A 64-residue minibinder against a bacterial acylphosphatase, swap by swap

Target, acylphosphatase from a Gammaproteobacteria bacterium (possibly one domain of the full protein): MIEARKYTVSGLVQGVWYRRHAAEAATEIGIQGWVRNIPEGKVELLAKGDHEQFDQLQLALWKGSPMSNVTDVVFEPAEDFTAEGFTINWVEPPN
Starting binder, 64 residues: SEELEDFLYKRSESIYLSVKKEGRKLTKEERKELKEIAKIFKANAQDEEWAELYFAVIRILKNN

A model of the two together, with the target as the first chain:
């Protein structure tokens, strides 16, 4: 069953190439959606996949990038959305 | 270009990973290469994607 989830990642995850690693992992897994930086130094993913894909994504999000230090990965159900592949939103949030 | 950006990003990360795996400092040659890469990223840093690339390379240089 395909579901939509919103992931929130906490820790040292901005300015350390986290979004690039997350998008690479999501693409390799076959997850559709996007990743962005959000306020308070966090990273957010909007992701659509099945439970096996999400299990793989969870592991990848905890691994992060070599320069990152992930302290929390949580998710909640999200409204359905349309995406082709997995992309990075490079726009930085306001302070 | 996307090809140059990706190449320079991957080269920078490869240097960082090598330094961390070996528990060493950057060599003189590696430091020079990262500084050249940083200049290229900085020249395009009005674009947020390139700015992120720049700041991460600066972090590598400062901490290693």
């Amino acid at each position: 069953m395909i579901e939509a989830r919103k992931y929130t990642v906490s820790g040292l995850v901005q300015g350390v190439w986290y979004r690039r690693h997350a998008a690479e992992a999501a693409t390799e897994i076959g997850i559709q959606g996007w990743v962005r930086n959000i306020p308070e130094g966090k990273v957010e993913l909007l992701a659509k996949g099945d439970h096996e894909q999400f299990d793989q994504l969870q592991l990848a999000l905890w691994k992060g990038s070599p320069m990152s230090n992930v302290t929390d990965v949580v998710f909640e159900p999200a409204e359905d959305f349309t995406a082709e592949g997995f992309t990075i939103n490079w726009v930085e949030p306001p302070n | 270009s996307e090809e140059l950006e990706d190449f320079l990003y991957k080269r920078s990360e490869s240097i960082y990973l090598s330094v961390k795996k070996e528990g060493r400092k950057l060599t003189k040659e590696e430091r020079k290469e990262l500084k050249e890469i940083a200049k290229i990223f900085k020249a395009n840093a009005q674009d947020e994607e390139w700015a992120e690339l720049y700041f991460a390379v600066i972090r590598i240089l400062k901490n290693n």

The site on the target combines positive charge with exposed aromatic and greasy surface. R19, R20 and H21 lie in a helix. Just before them a loop carries L12, Q14, G15, V16 and W17. A second loop offers P66 and M67, and a third, near the end of the chain, offers N89, W90, V91 and P93. N37, in a strand, completes the patch.

The starting binder met this surface with helix 1 and helix 3. On helix 1, E5 formed a salt bridge with R20, Y9 and E13 both packed on W17 and hydrogen-bonded to H21, and Y16 and L17 covered P66. On helix 3, E48 and E49 worked around W90, E49 also paired with R20, and E52 paired with R19. L53, A56, V57 and I60 lined up against W17, while R59 lay against V16 and M67. The structures and the outcomes below all come from computer models, and none of them is a laboratory result.

Trial 1 was Y16V, on helix 1. Due to this swap, the predicted interaction was undermined, and the running best stayed as it was. Y16 had packed on the target's P66 and M67. With valine the model did not settle on a reliable placement, so the new contacts are unknown. A likely reason is size: valine has much less surface to lay over a proline and a methionine.

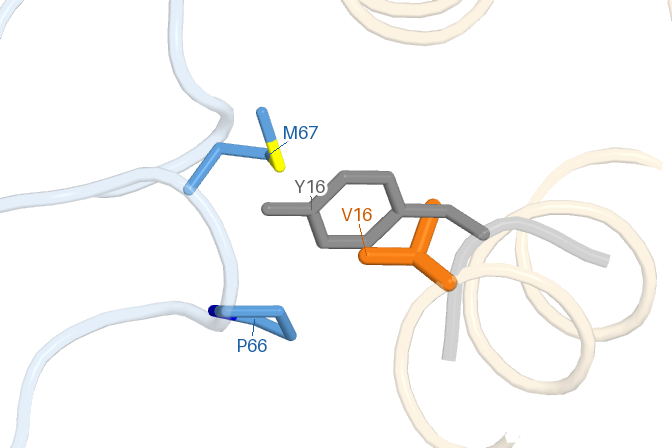
Y16V on the binder, with the old side chain in gray, the new one in orange and the target's P66 and M67 in blue. Here and below, any dashes link polar atoms that lie close in one sampled model; some don't hold up in repeat predictions, and the text doesn't count them.

Trial 2 was E13Y, one helical turn before Y16. It would seem that this swap left predicted affinity for the target lower, and it was not kept. E13 had packed on W17, H21 and P66 and hydrogen-bonded to H21. No trustworthy arrangement came out for the tyrosine. The swap removed a negative charge from beside a histidine and close to two arginines, which may be what cost it.

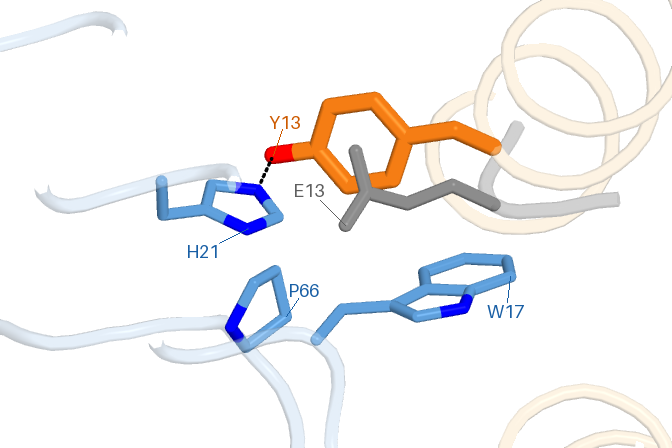
E13Y on the binder, shown with W17, H21 and P66 of the target.

Trial 3 was E13W, at the same position. The verdict for this variant was a severely impaired binder, as predicted, and the running best again stood. The contacts at stake were the same ones, to W17, H21 and P66, and again the model could not place the new side chain with confidence. Tryptophan also lacks the acid's charge and is bulkier still than tyrosine, which may explain the larger loss.

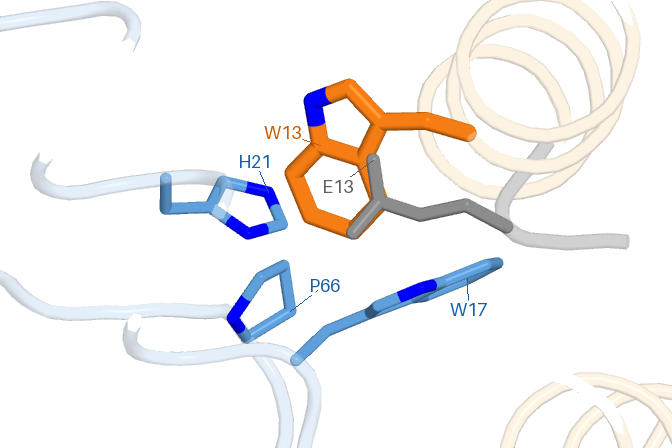
E13W on the binder, shown with W17, H21 and P66 of the target.

Trial 4 was L17M, on helix 1 beside Y16. Predicted affinity of the binder following this swap, with the running best as reference, was maintained, and the design was left unchanged. L17 had packed on the target's P66, and M17 did the same. Both side chains are greasy and of similar size, so an even result is unsurprising.

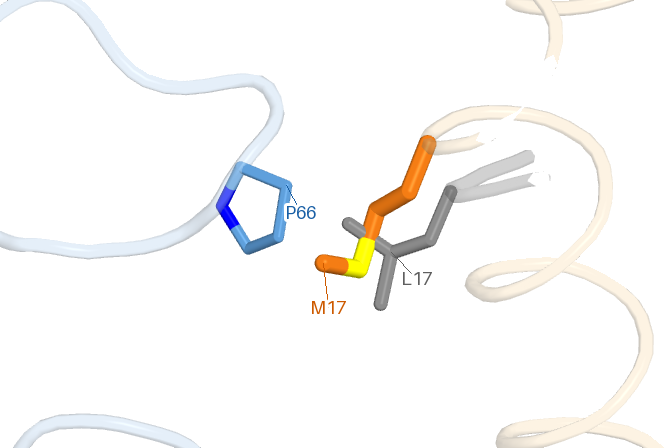
L17M on the binder, shown with P66 of the target.

Trial 5 was E49Y, near the start of helix 3. Due to this swap, the predicted interaction was undermined, and E49 was retained. That glutamate had formed a salt bridge with R20 and had both packed on and hydrogen-bonded to W90. The tyrosine had no dependable modelled position. Tyrosine could in principle stack on a tryptophan, but it cannot replace the charge that paired with R20, and that is the probable cost.

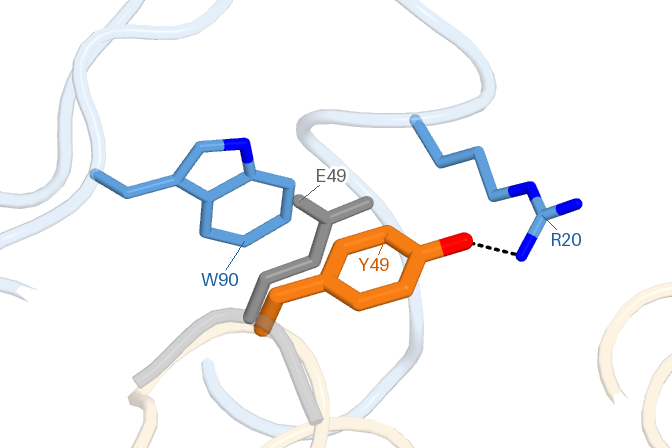
E49Y on the binder, shown with R20 and W90 of the target.

Trial 6 was D47Y, in the loop just before helix 3. It would seem that this swap left predicted affinity for the target higher, and the variant became the running best. D47 had made no lasting contact with the target, whereas Y47 packed on P93. Aromatic rings commonly pack well against proline, so the new contact is a plausible source of the gain. Nearby, E48 picked up a salt bridge with R19, while E49 lost its hydrogen bond to W90, so the contribution of the tyrosine alone is uncertain.

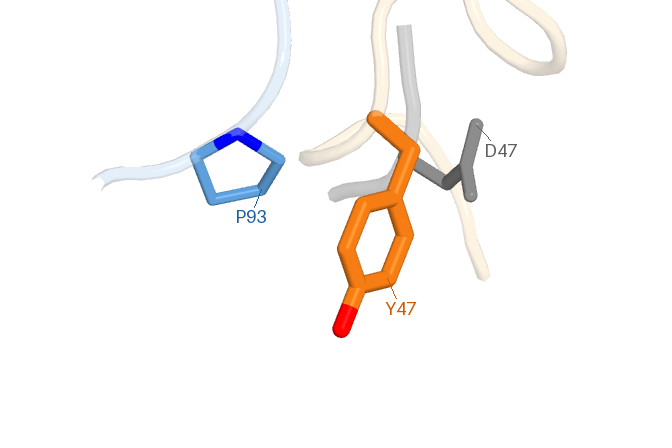
D47Y on the binder, shown with P93 of the target.

Trial 7 was E52D, on helix 3. The verdict for this variant was a greatly improved binder, by prediction, and it was carried forward. E52 had packed on W17 and W90 and formed salt bridges with R19 and R20. D52 kept both salt bridges and the packing on W90, and its backbone now hydrogen-bonded to W17. The swap shortened the side chain while preserving its charge, which may have suited a close approach to the arginines. E49, however, lost its salt bridge with R20, and the contacts alone do not fully explain so large a gain.

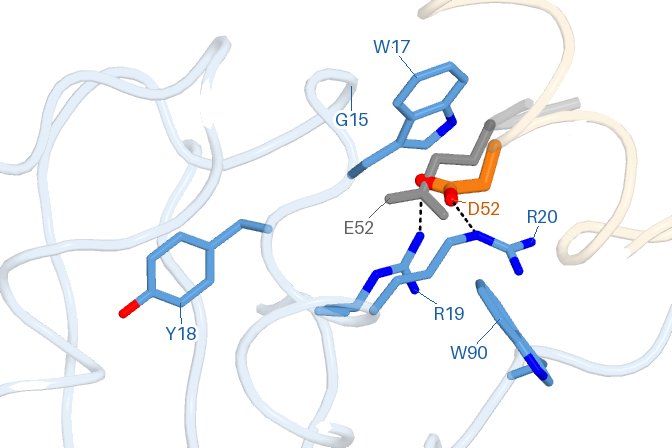
E52D on the binder, shown with W17, R19, R20 and W90 among the target residues.

Trial 8 was E13D, a third swap at position 13. Predicted affinity of the binder following it, with the running best as reference, decreased, and E13 stayed. D13 still packed on W17 and hydrogen-bonded to H21, but the contact with P66 was gone. S12 newly packed on W17 and K20 on P66, without making up the difference. Here the charge was kept, so the shorter side chain is the likelier culprit.

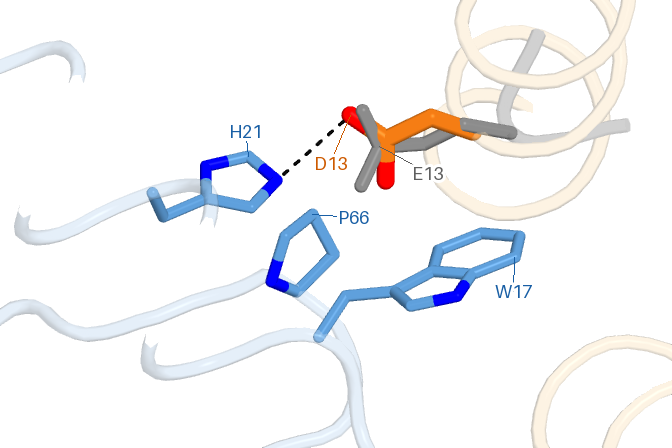
E13D on the binder, shown with W17, H21 and P66 of the target.

Trial 9 was A56W, in the middle of helix 3. Due to this swap, the predicted interaction was badly undermined, and it was dropped. A56 had packed on the target's W17 and M67. The model offered no position for the tryptophan that could be relied on. Alanine is among the smallest side chains and tryptophan is the largest, so the probable problem is a lack of room.

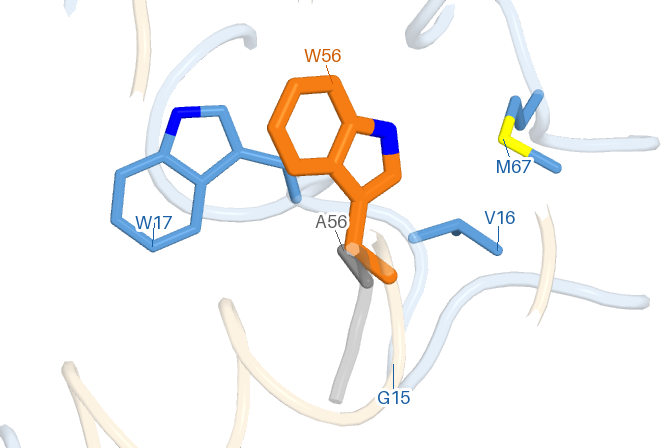
A56W on the binder, shown with G15, V16, W17 and M67 of the target.

Trial 10 was A56Y, at the same place. It would seem that this swap left predicted affinity for the target far lower, and the alanine remained. The contacts at risk were again those with W17 and M67, and the tyrosine's position was likewise unresolved. Since tyrosine is also far larger than alanine, the same crowding would account for both results.

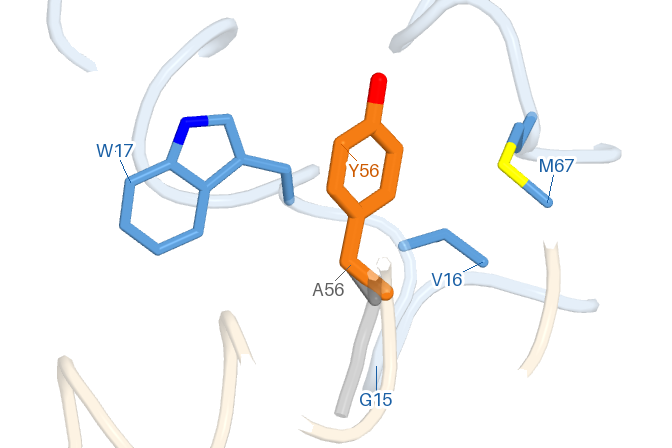
A56Y on the binder, shown with G15, V16, W17 and M67 of the target.

Trial 11 was L53S, on helix 3 next to D52. The verdict for this variant was a greatly improved binder, again as predicted, and it became the running best. L53 had only packed on R20. S53 hydrogen-bonded to both W17 and R20 and also packed on W17. A small polar side chain probably suits a neighbor such as arginine better than a greasy one does. Other contacts shifted too: S12 packed on W17, the backbone of A56 hydrogen-bonded to the backbone of G15, and R59 reached L12, while the hydrogen bond from D52's backbone to W17 was lost.

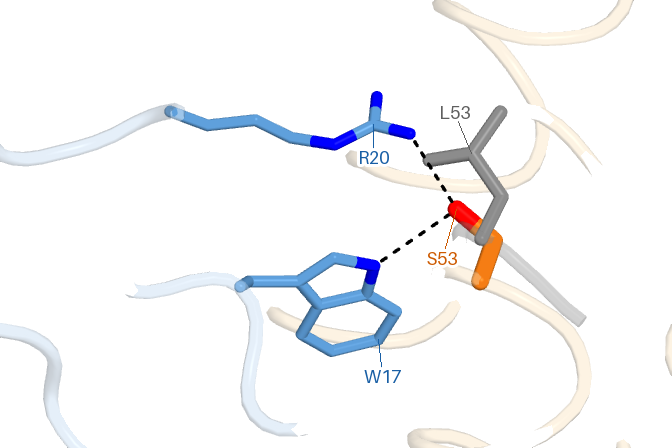
L53S on the binder, shown with W17 and R20 of the target.

Trial 12 was L17N, a second swap at position 17. Predicted affinity of the binder following it, with the running best as reference, was maintained, and L17 was kept. Both leucine and asparagine packed on P66. Methionine had also matched leucine here, which suggests that this contact asks little of the side chain's polarity.

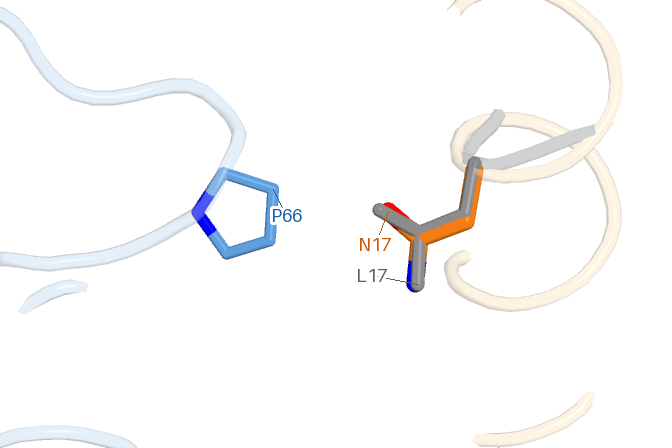
L17N on the binder, shown with P66 of the target.

Trial 13 was S12A, on helix 1. Due to this swap, the predicted interaction was essentially undisturbed, and the running best did not change. S12 had packed on W17, and A12 did too. The serine's hydroxyl therefore seems to have mattered little. D52 lost its salt bridge with R20 in this model, yet the ranking hardly moved.

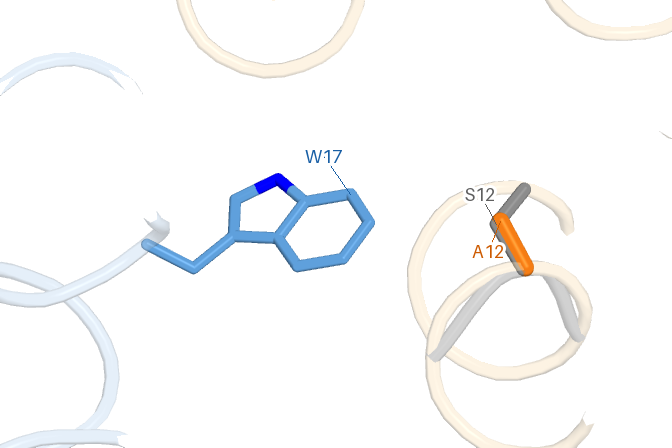
S12A on the binder, shown with W17 of the target.

Trial 14 was K20H, further along helix 1. It would seem that this swap left predicted affinity for the target where it was, and K20 stayed. The lysine had hydrogen-bonded to the backbone of P66, while H20 held no lasting contact. A56 also stopped packing on M67. That the ranking survived both losses suggests that the lysine's hydrogen bond contributed little.

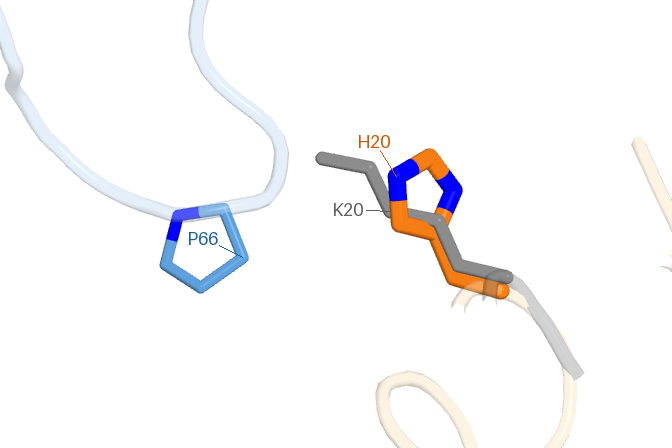
K20H on the binder, shown with P66 of the target.

Trial 15 was D52I, a return to position 52. The verdict for this variant was a severely impaired binder, by prediction, and D52 was retained. The aspartate had formed salt bridges with R19 and R20 and packed on W90, whereas I52 packed only on G15. Y9 gained a hydrogen bond to H21 and E49 a salt bridge with R20, but K20, A56 and R59 lost their contacts with P66, G15 and L12 respectively. Isoleucine carries no charge, so losing both arginine pairings is the likeliest reason for the drop.

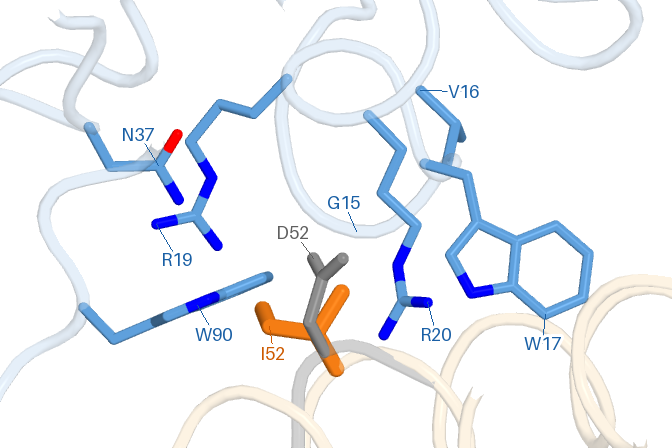
D52I on the binder, shown with G15, R19, R20 and W90 among the target residues.

Trial 16 was I60L, toward the end of helix 3. Predicted affinity of the binder following this swap, with the running best as reference, was maintained, and I60 stayed. I60 had packed on W17 and M67, while L60 kept only a marginal contact with M67, and A56 lost its packing there as well. The contacts alone would have suggested some loss, and they do not explain why none was predicted.

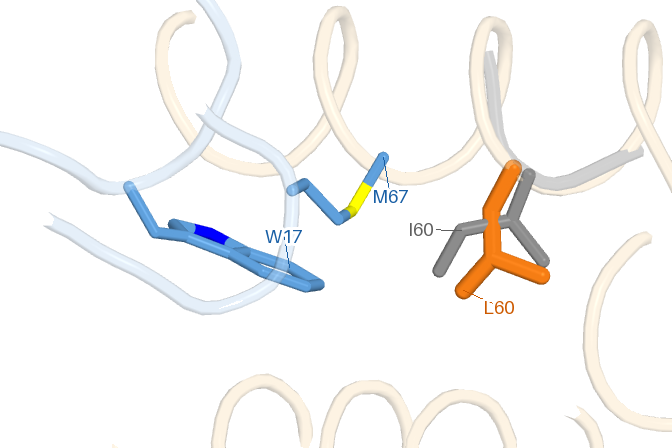
I60L on the binder, shown with W17 and M67 of the target.

The overall best was therefore the design from trial 11, which carries D47Y, E52D and L53S and was predicted to bind far better than the start.

Final binder: SEELEDFLYKRSESIYLSVKKEGRKLTKEERKELKEIAKIFKANAQYEEWADSYFAVIRILKNN

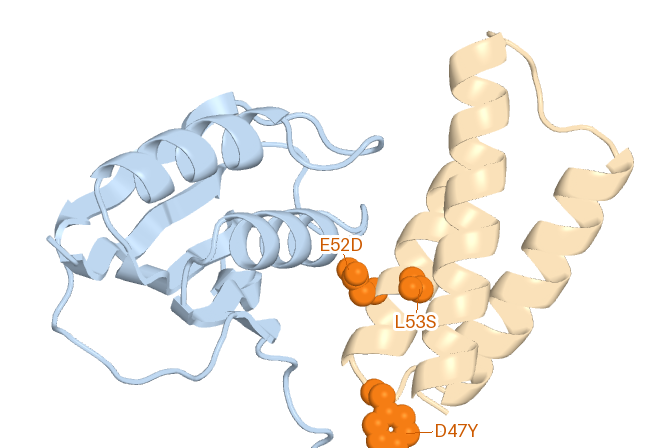
The whole final complex, with the target in pale blue, the binder in pale orange, and Y47, D52 and S53 as orange spheres.

What this target wants, as far as the predictions go, is negative charge set against its arginines and side chains of the right size around W17. Position 52 carries the clearest lesson. It favors an acid facing R19 and R20, with aspartate ahead of glutamate and isoleucine far behind. Position 49 also favored glutamate over tyrosine, though that was tested only once, in the starting design.

Position 13 favors glutamate specifically. Tyrosine and tryptophan gave up its charge, aspartate kept the charge but lost the reach to P66, and all three fell short. Beside W17 and R20, position 53 favored a small polar serine over leucine, although other contacts moved at the same time. Position 56 needs to stay small, since both large aromatics there were predicted to be very costly.

Aromatic side chains look useful at the edges of the site. Y16 over P66 and M67 was favored over valine, and Y47 against P93 over aspartate, each on the strength of a single comparison. Positions 12, 17, 20 and 60 tolerated the swaps tried, so they may be places to adjust other properties of the binder at little predicted cost. E5, Y9, E48, V57 and R59 also touch the target in the final model but were never varied, so their importance remains open.

The predictions advise against removing the acids that face R19, R20 and H21, against crowding W17 with a large side chain at position 56, and against trimming Y16 to something small. They also caution against judging a swap by its contact list alone, because several contacts disappeared with no predicted penalty.